Designing a minibinder against a STAS/SEC14 domain protein

The target is a STAS/SEC14 domain-containing protein from Maricaulis.

Target sequence: MSYRYTFDTGINAFRIRFEGRVDMEEILKSDREIIGEPQWADSRRILTHLDIDADLSALTLQKYLKVAMPYMDATRDIRGRGTREAWVIPARWNSPIIQVWEQLPHKDEHHAFAVFDTEPEALAWLLQSVVQAR

Starting binder sequence: FHYDNPLISQEALIELFLDVVIDAAENYIAQYKKRHGKVISFDEVMDYLKSPKLKAQMAEAFGITEDDYDYLVNRYADQIEAKVREILKRFA

Co-folded model of the target and the binder:
């Protein structure tokens, strides 16, 4: 078990932190737990942190295509629309695998994903579309 | 260059690859400016994109060989270089 999550009422979003070796199955397990929480329907926002030394080598395009895409399809009704997640990853750790994820085609339809150097930047984006949809 | 995956076409993979390479370059330029207070040279950005560490990470992430990485960066060099120059102008 290498993640912990809580619901932050102050920002109306889930906060999750991954430590150690991160793999796709662990990320998806955490996602399934979060979107099943009672607060999910009114929040639909996740703020994700990784330790700067987190090991992301298990996250590959092949894993995404074979594991994550079927999962996202199977959980679409539970997840809902207008969902966002932001990952806070310090700039010195900008890994190509995270950028692969940022470029994938799910980006604009029902779920948005973005990566930020700092938490204030991530929060501004994570909450901005709700406030500035005008 | 050989890529066999029923879930994504080779054309789509190459497009994704180029987008990620360009994003890696932009992040490197931004980091360099934040750290040094000046814009990195075009040649140093290109050296980064050909560095052994980035190549290994990209090859693993995409499930391709390091030779495939070198092939793609060389085959699409004109497009990559044009984008890098555009990005460098924005940071100037």
């Amino acid at each position: 078990m290498s993640y912990r999550y809580t619901f932050d009422t102050g920002i109306n979003a889930f906060r999750i932190r991954f430590e150690g070796r991160v793999d796709m199955e662990e990320i998806l397990k955490s996602d399934r737990e979060i979107i099943g929480e009672p607060q999910w329907a009114d929040s639909r926002r996740i703020l994700t942190h990784l330790d700067i030394d987190a090991d992301l080598s298990a996250l590959t395009l092949q894993k995404y295509l074979k594991v994550a895409m079927p999962y996202m399809d199977a959980t679409r009704d539970i997840r809902g629309r207008g969902t966002r997640e932001a990952w806070v990853i310090p700039a010195r750790w900008n890994s190509p695998i995270i950028q692969v994820w940022e470029q994938l085609p799910h980006k604009d339809e029902h779920h948005a994903f973005a990566v930020f150097d700092t938490e204030p930047e991530a929060l501004a984006w994570l909450l901005q579309s709700v406030v500035q949809a005008r | 260059f050989h890529y066999d995956n029923p879930l994504i076409s080779q054309e789509a993979l190459i497009e994704l690859f180029l987008d990620v390479v360009i994003d890696a370059a932009e992040n490197y330029i931004a980091q360099y400016k934040k750290r040094h207070g000046k814009v990195i040279s075009f040649d140093e950005v290109m050296d980064y994109l050909k560095s052994p560490k980035l190549k290994a990470q990209m090859a693993e992430a995409f499930g391709i060989t390091e030779d495939d990485y070198d092939y793609l960066v060389n085959r699409y060099a004109d497009q990559i270089e044009a984008k890098v120059r555009e990005i460098l102008k924005r940071f100037a």

All structures and outcomes here are computed predictions, and real binding may differ.

1. Q: What does N5Q, in the binder's opening loop, do to the starting design? A: It is predicted to be damaging. Binder N5 hydrogen-bonds to target Q62, whereas the variant cannot be placed reliably on the target. Glutamine carries the same amide one carbon farther out, so reach may matter here. The starting design remains the running best.

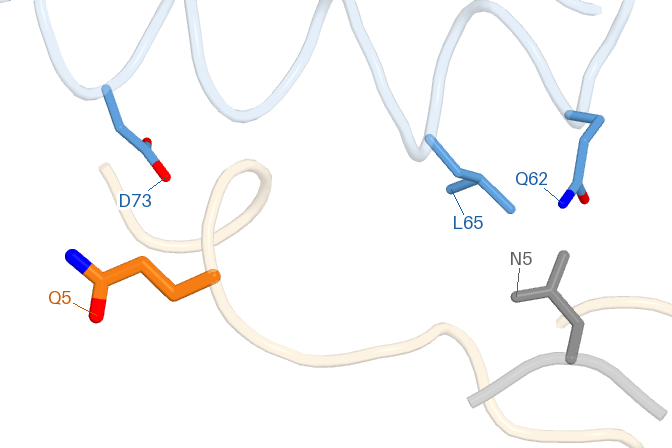
N5Q is laid onto the earlier pose near target Q62, L65 and D73, with the old side chain gray, the new one orange and target residues blue. These views use one predicted model apiece and draw its polar contacts as dashes; the text follows the consensus of the predictions, so the two can differ.

2. Q: How does the loop substitution L7I fare with D23F and R35P in helix 1? A: The variant comes out behind in the prediction, and its position is uncertain. Originally, binder L7 rests against target L65 and K66, while binder D23 touches target Q99 and hydrogen-bonds to Q103. Phenylalanine cannot make that bond. Binder R35 has no lasting contact, but proline could disrupt its helix, so any of the three may be responsible.

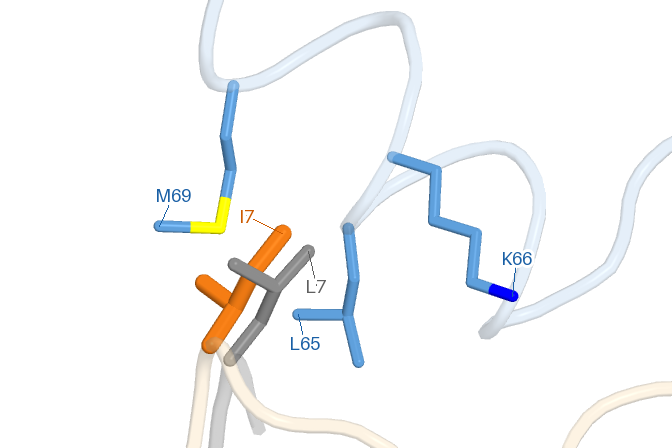
L7I is shown beside target L65, K66 and M69.

3. Q: What happens with N5L in the opening loop? A: This is a poorer predicted binder, with no dependable placement. Leucine is close to asparagine in size but lacks the amide that bonds to target Q62. Taken with N5Q, this suggests that the starting design benefits from a side chain here that is both short and polar.

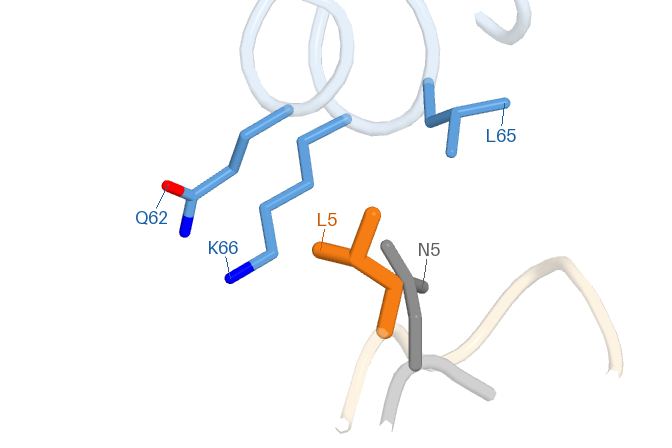
N5L is shown with target Q62, L65 and K66.

4. Q: What follows from D19R and Q31E in helix 1, plus M58K in helix 3? A: The combination is predicted to be damaging. In the running best, binder D19 touches target Q103, binder M58 lies against target P96, and binder Q31 has no regular partner. Putting a charged lysine against the nonpolar proline ring is a plausible cost, but the variant's contacts are unresolved and the substitutions cannot be separated.

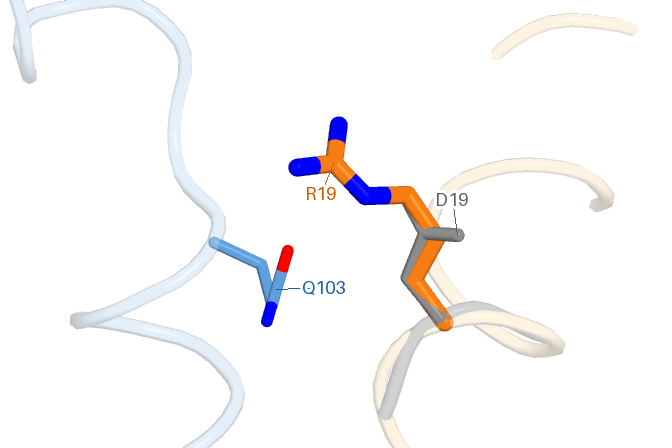
D19R is laid onto the earlier pose beside target Q103.

5. Q: How does L54M, in helix 3, compare with the running best? A: It is predicted to be tolerated, leaving things about level, and is not kept. Binder L54 only grazes target P96, and methionine finds no consistent partner. Exchanging one hydrophobic side chain for another seems to matter little at this fringe of the interface.

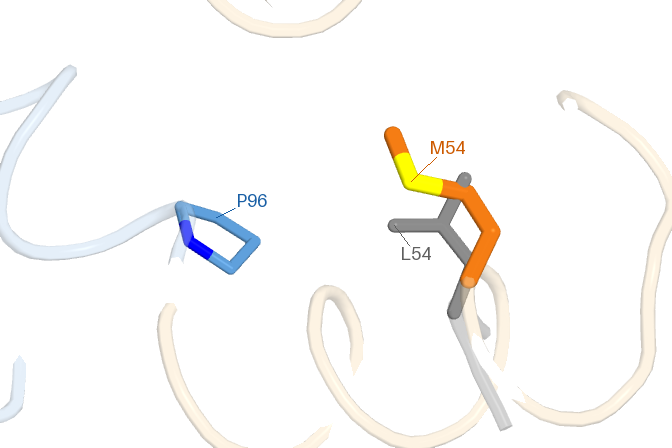
L54M is shown near target P96.

6. Q: What is the effect of F62R in helix 3? A: The variant falls behind in the prediction. Binder F62 sits against target L61 and V100, both hydrophobic, while the arginine variant has no reliable docking position. Burying a charge between such residues is generally costly, which may explain the result.

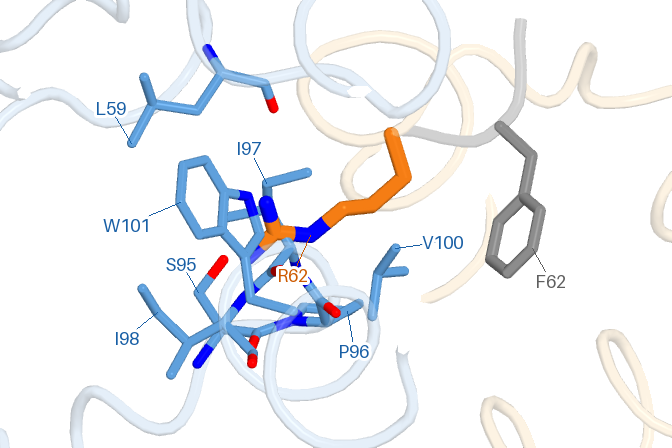
F62R is laid onto the earlier pose among target residues including L59, P96, I97 and V100.

7. Q: And what about F62V at the same position? A: The prediction is about unchanged, and the starting design stays the running best. Valine is smaller than phenylalanine but still nonpolar, so it may suit target L61 and V100 better than arginine does. However, the variant's placement is uncertain, and the tie does not show that valine replaces the ring's contacts.

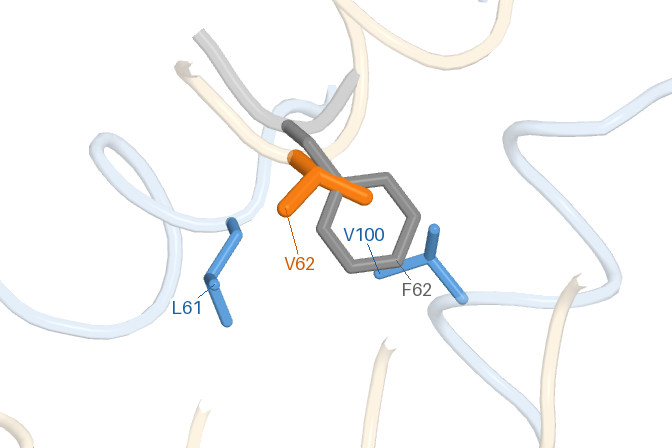
F62V is shown with target L61 and V100.

8. Q: Where does Y3M, in the opening loop, leave the design? A: It gives a poorer predicted binder that cannot be positioned with confidence. Binder Y3 makes only glancing contact with target L61. Methionine removes an aromatic ring and a hydroxyl group, but so faint a contact does not explain the loss.

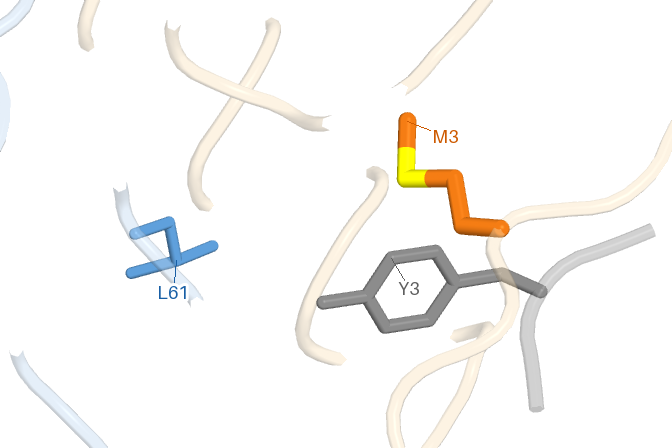
Y3M is shown beside target L61.

9. Q: How do V20N and D23Y in helix 1 perform with A61H in helix 3? A: Together they are predicted to be damaging, and no clear pose emerges. Binder V20 normally meets target Q99 and V100, and binder D23 bonds to target Q103. Binder A61 touches target I97 and forms a backbone-to-backbone hydrogen bond with target L61. Histidine might crowd that close approach, though the polar asparagine or bulky tyrosine could also be at fault.

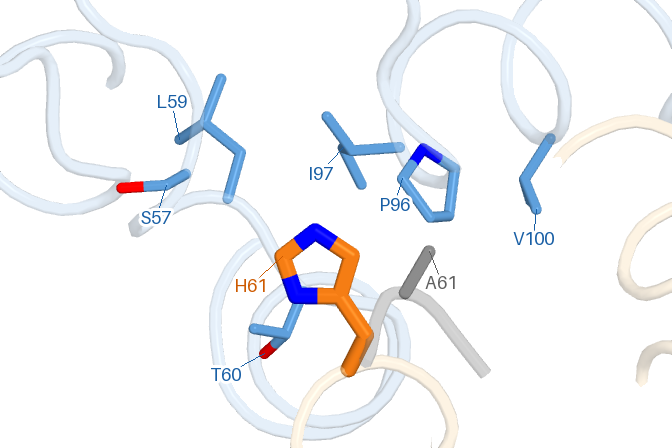
A61H is shown among target residues including L59, T60, P96 and I97.

10. Q: What does Q57Y do in helix 3? A: It comes out behind in the prediction. Binder Q57 leans on target P96, whereas the tyrosine variant yields no trustworthy arrangement. Aromatic rings often stack well on proline, so the old contact does not explain the outcome; perhaps the larger, stiffer side chain lacks room.

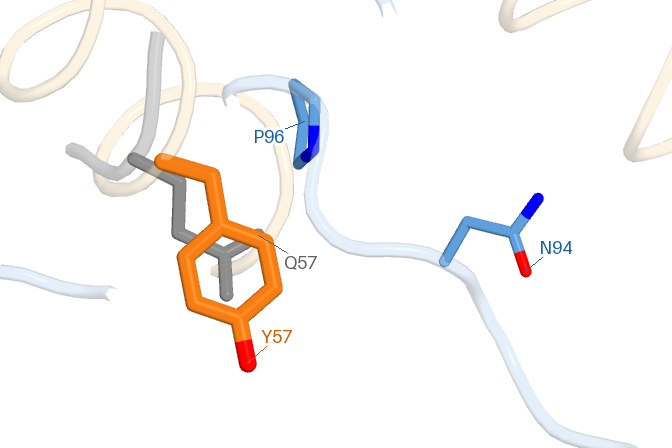
Q57Y is shown near target N94 and P96.

11. Q: How does the design respond to V20F in helix 1? A: The substitution is predicted to be damaging. Binder V20 fits against Q99 and V100 on a target helix, and with phenylalanine the complex becomes uncertain. Both side chains are hydrophobic, so size or shape is the likelier problem: the ring may hold the two helices apart.

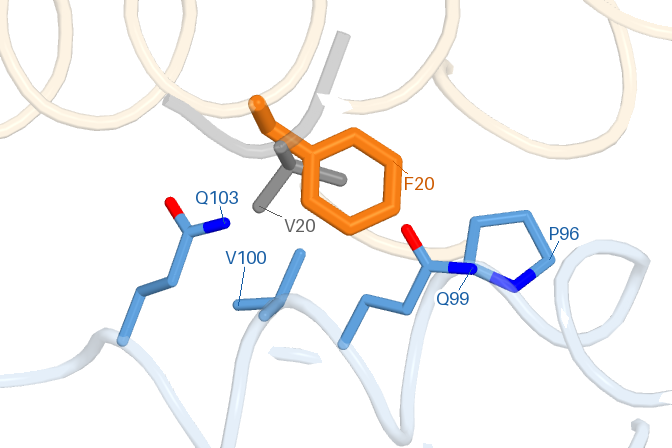
V20F is shown with target P96, Q99, V100 and Q103.

12. Q: What comes of L16S and N27L in helix 1, combined with F62I in helix 3? A: The result is a poorer predicted binder with unresolved contacts. In the running best, binder L16 nestles against target L61, Q103 and L104, binder N27 brushes target Q99, and binder F62 covers target L61 and V100. Small, polar serine would probably give up much of leucine's hydrophobic contact, although its share of the loss is unknown.

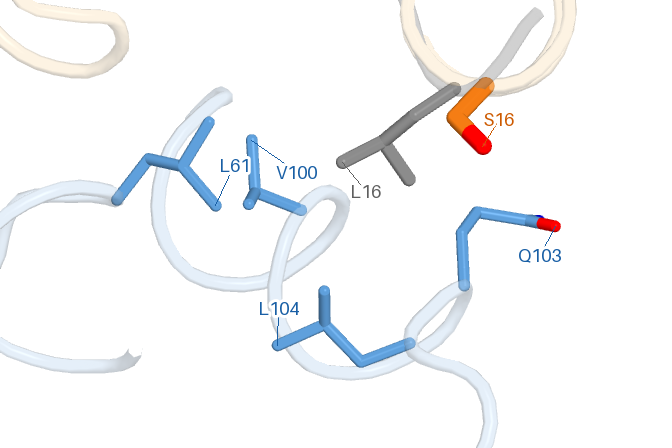
L16S is laid onto the earlier pose near target L61, V100, Q103 and L104.

13. Q: What is the effect of A24M in helix 1? A: The variant comes out far ahead in the prediction and becomes the running best. Binder A24 scarcely reaches target Q99, whereas methionine extends across target N94, S95 and P96, where a loop leads into a helix. Binder N27 also gains a hydrogen bond to the backbone of target W93. The long, flexible side chain appears to fill space that alanine leaves empty, and may steady this stretch of helix 1 on the target.

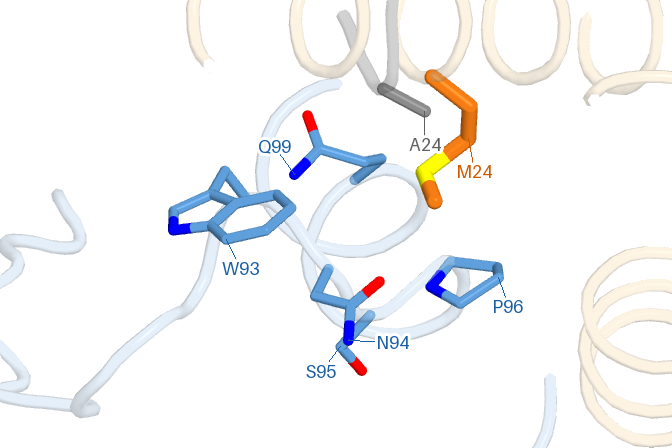
A24M is shown with target W93, N94, S95, P96 and Q99.

14. Q: With binder M24 in place, how does F62V fare? A: Here it is predicted to be damaging. The ring's contacts with target L61 and V100 give way to a backbone hydrogen bond to target Q62. Binder A61 gains contact with target P96, but binder D23 loses contact with target Q99, as does binder E60 with target S57. Valine probably underfills the hydrophobic site, a cost that may show only in this improved design, given the earlier tie.

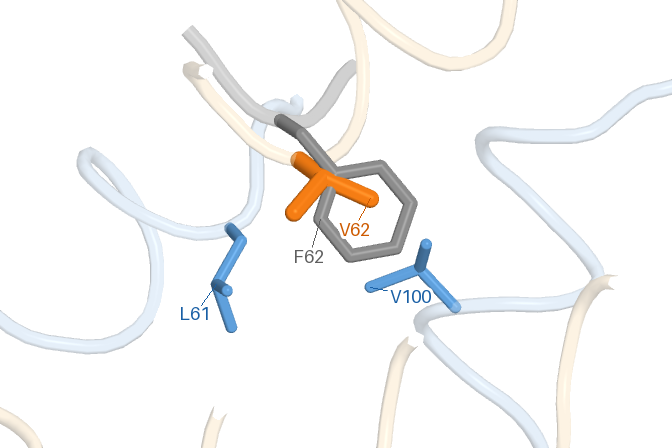
F62V is shown beside target L61 and V100.

15. Q: What happens when L7Y and I8V in the opening loop accompany D19Q in helix 1? A: The prediction puts this variant behind the running best. At binder position 7, tyrosine keeps contact with target L65 but trades K66 for M69 and P70. Binder V8 still touches target L65, and binder Q19 still touches target Q103. The shifted loop contacts or the smaller valine may fit less well, but no single substitution can be blamed.

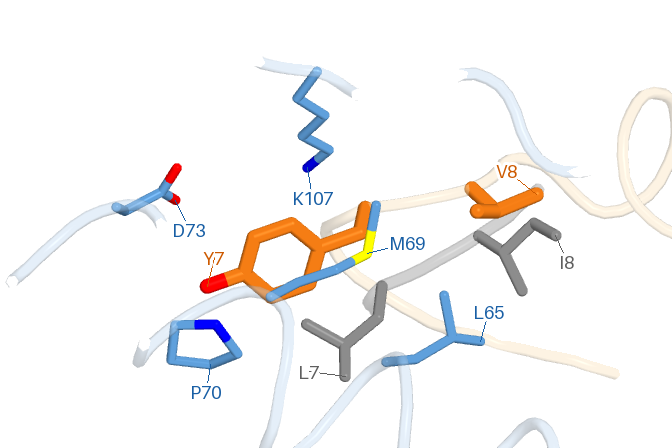
L7Y and I8V are shown near target L65, M69 and P70, with the old binder laid onto the new pose.

16. Q: What does D19R do as the only substitution in the running best? A: It is predicted to be tolerated, with no clear change, and is not carried forward. Aspartate and arginine both lie against target Q103. That partner is uncharged, which may be why reversing the charge at this binder position makes so little difference.

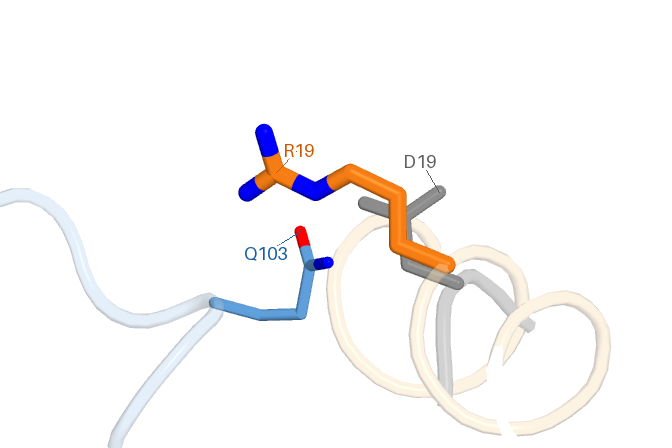
D19R is shown next to target Q103.

17. Q: How does E60N, in helix 3, compare? A: It is predicted to be advantageous and joins A24M in the running best. Binder E60 simply rests against target S57, while asparagine hydrogen-bonds to that residue's backbone. Elsewhere, binder Y3 gains a hydrogen bond to target Q62. A short, neutral amide can both donate and accept hydrogen bonds, which may suit this target loop better than glutamate's charged tip.

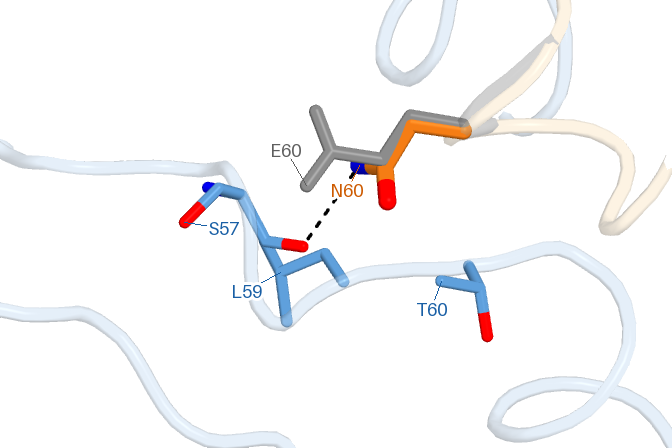
E60N is shown with target S57, L59 and T60.

18. Q: What follows from V20L in helix 1, with L54Q and N60T in helix 3? A: This is a far poorer predicted binder, lacking a credible pose. Leucine adds bulk where binder V20 meets target Q99 and V100, echoing V20F. Glutamine puts a polar group at binder position 54, on the margin of target P96, and threonine may be unable to reproduce the bond from binder N60 to target S57. Any or all could contribute.

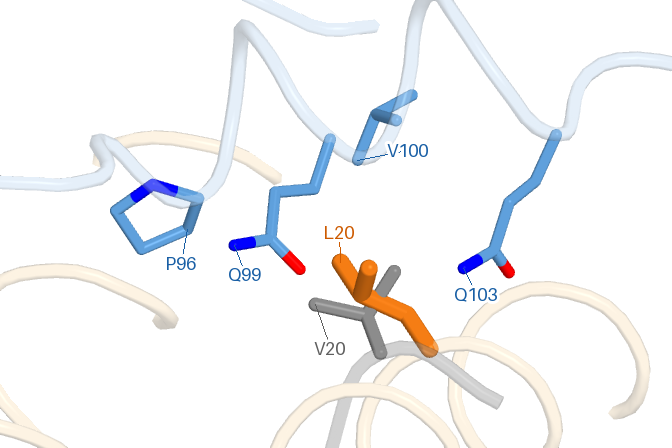
V20L is shown among target P96, Q99, V100 and Q103.

19. Q: How does D23K in helix 1 fare with K53Q and Q57G in helix 3? A: The variant comes out ahead in the prediction, and all three substitutions are kept. Binder K23 retains contact with target Q99 but loses aspartate's hydrogen bond to Q103. Lysine may be more comfortable near target E102, whose negative charge lies close to binder D23 in the starting design. Binder position 53 has no stable contact before or after. Binder G57 only skims target P96, while binder A61 gains contact with that proline, perhaps because removing the glutamine side chain lets helix 3 settle closer. The credit belongs to the set.

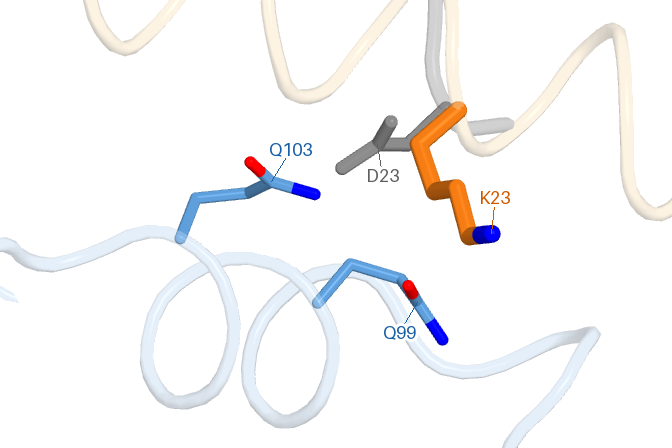
D23K is shown beside target Q99 and Q103.

The best design overall is variant 19, which carries D23K, A24M, K53Q, Q57G and E60N. It is a far better predicted binder than the starting design, and its interface is modelled with confidence.

Final binder sequence: FHYDNPLISQEALIELFLDVVIKMAENYIAQYKKRHGKVISFDEVMDYLKSPQLKAGMANAFGITEDDYDYLVNRYADQIEAKVREILKRFA

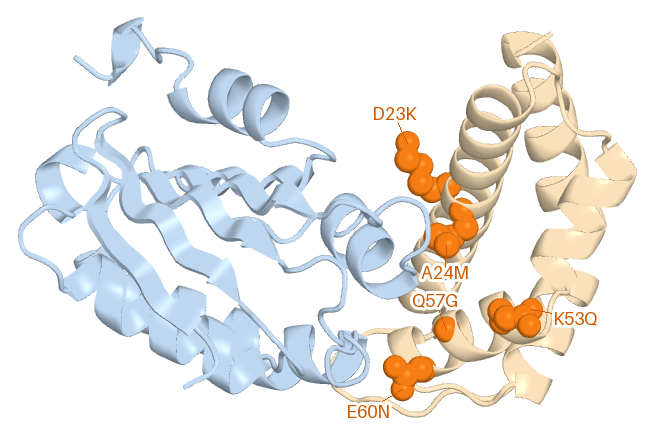
The whole final complex is shown with the target pale blue, the binder pale orange and the side chains that differ from the start as orange spheres.

The predictions favor a binder that covers the target's nonpolar surface around L61, P96, I97, V100 and L104 with well-sized hydrophobic side chains. On binder helix 1, that means leucine at 16, compact valine at 20 and, most clearly, methionine at 24 reaching target N94 through P96. On binder helix 3, it means M58 against target P96, a small A61 where the two backbones bond, and aromatic F62 over target L61 and V100. Binder L7 and I8 extend the contact to target L65. Support for binder positions 7, 8, 16, 58 and 61 is less direct, since they change only in combinations.

Around this core, the predictions favor short polar side chains that reach the target's loop backbone: binder N60 to target S57, and binder N27 to target W93, which binder Q31 also touches. Binder position 19 accepts either charge, while K23, Q53 and G57 are supported only as a group.

The changes to avoid in the binder, as far as the predictions go, are extra bulk at 20, tyrosine at 57, and arginine or, with M24 present, valine at 62. They also favor keeping binder Y3 and N5, although neither is among the final design's main contacts.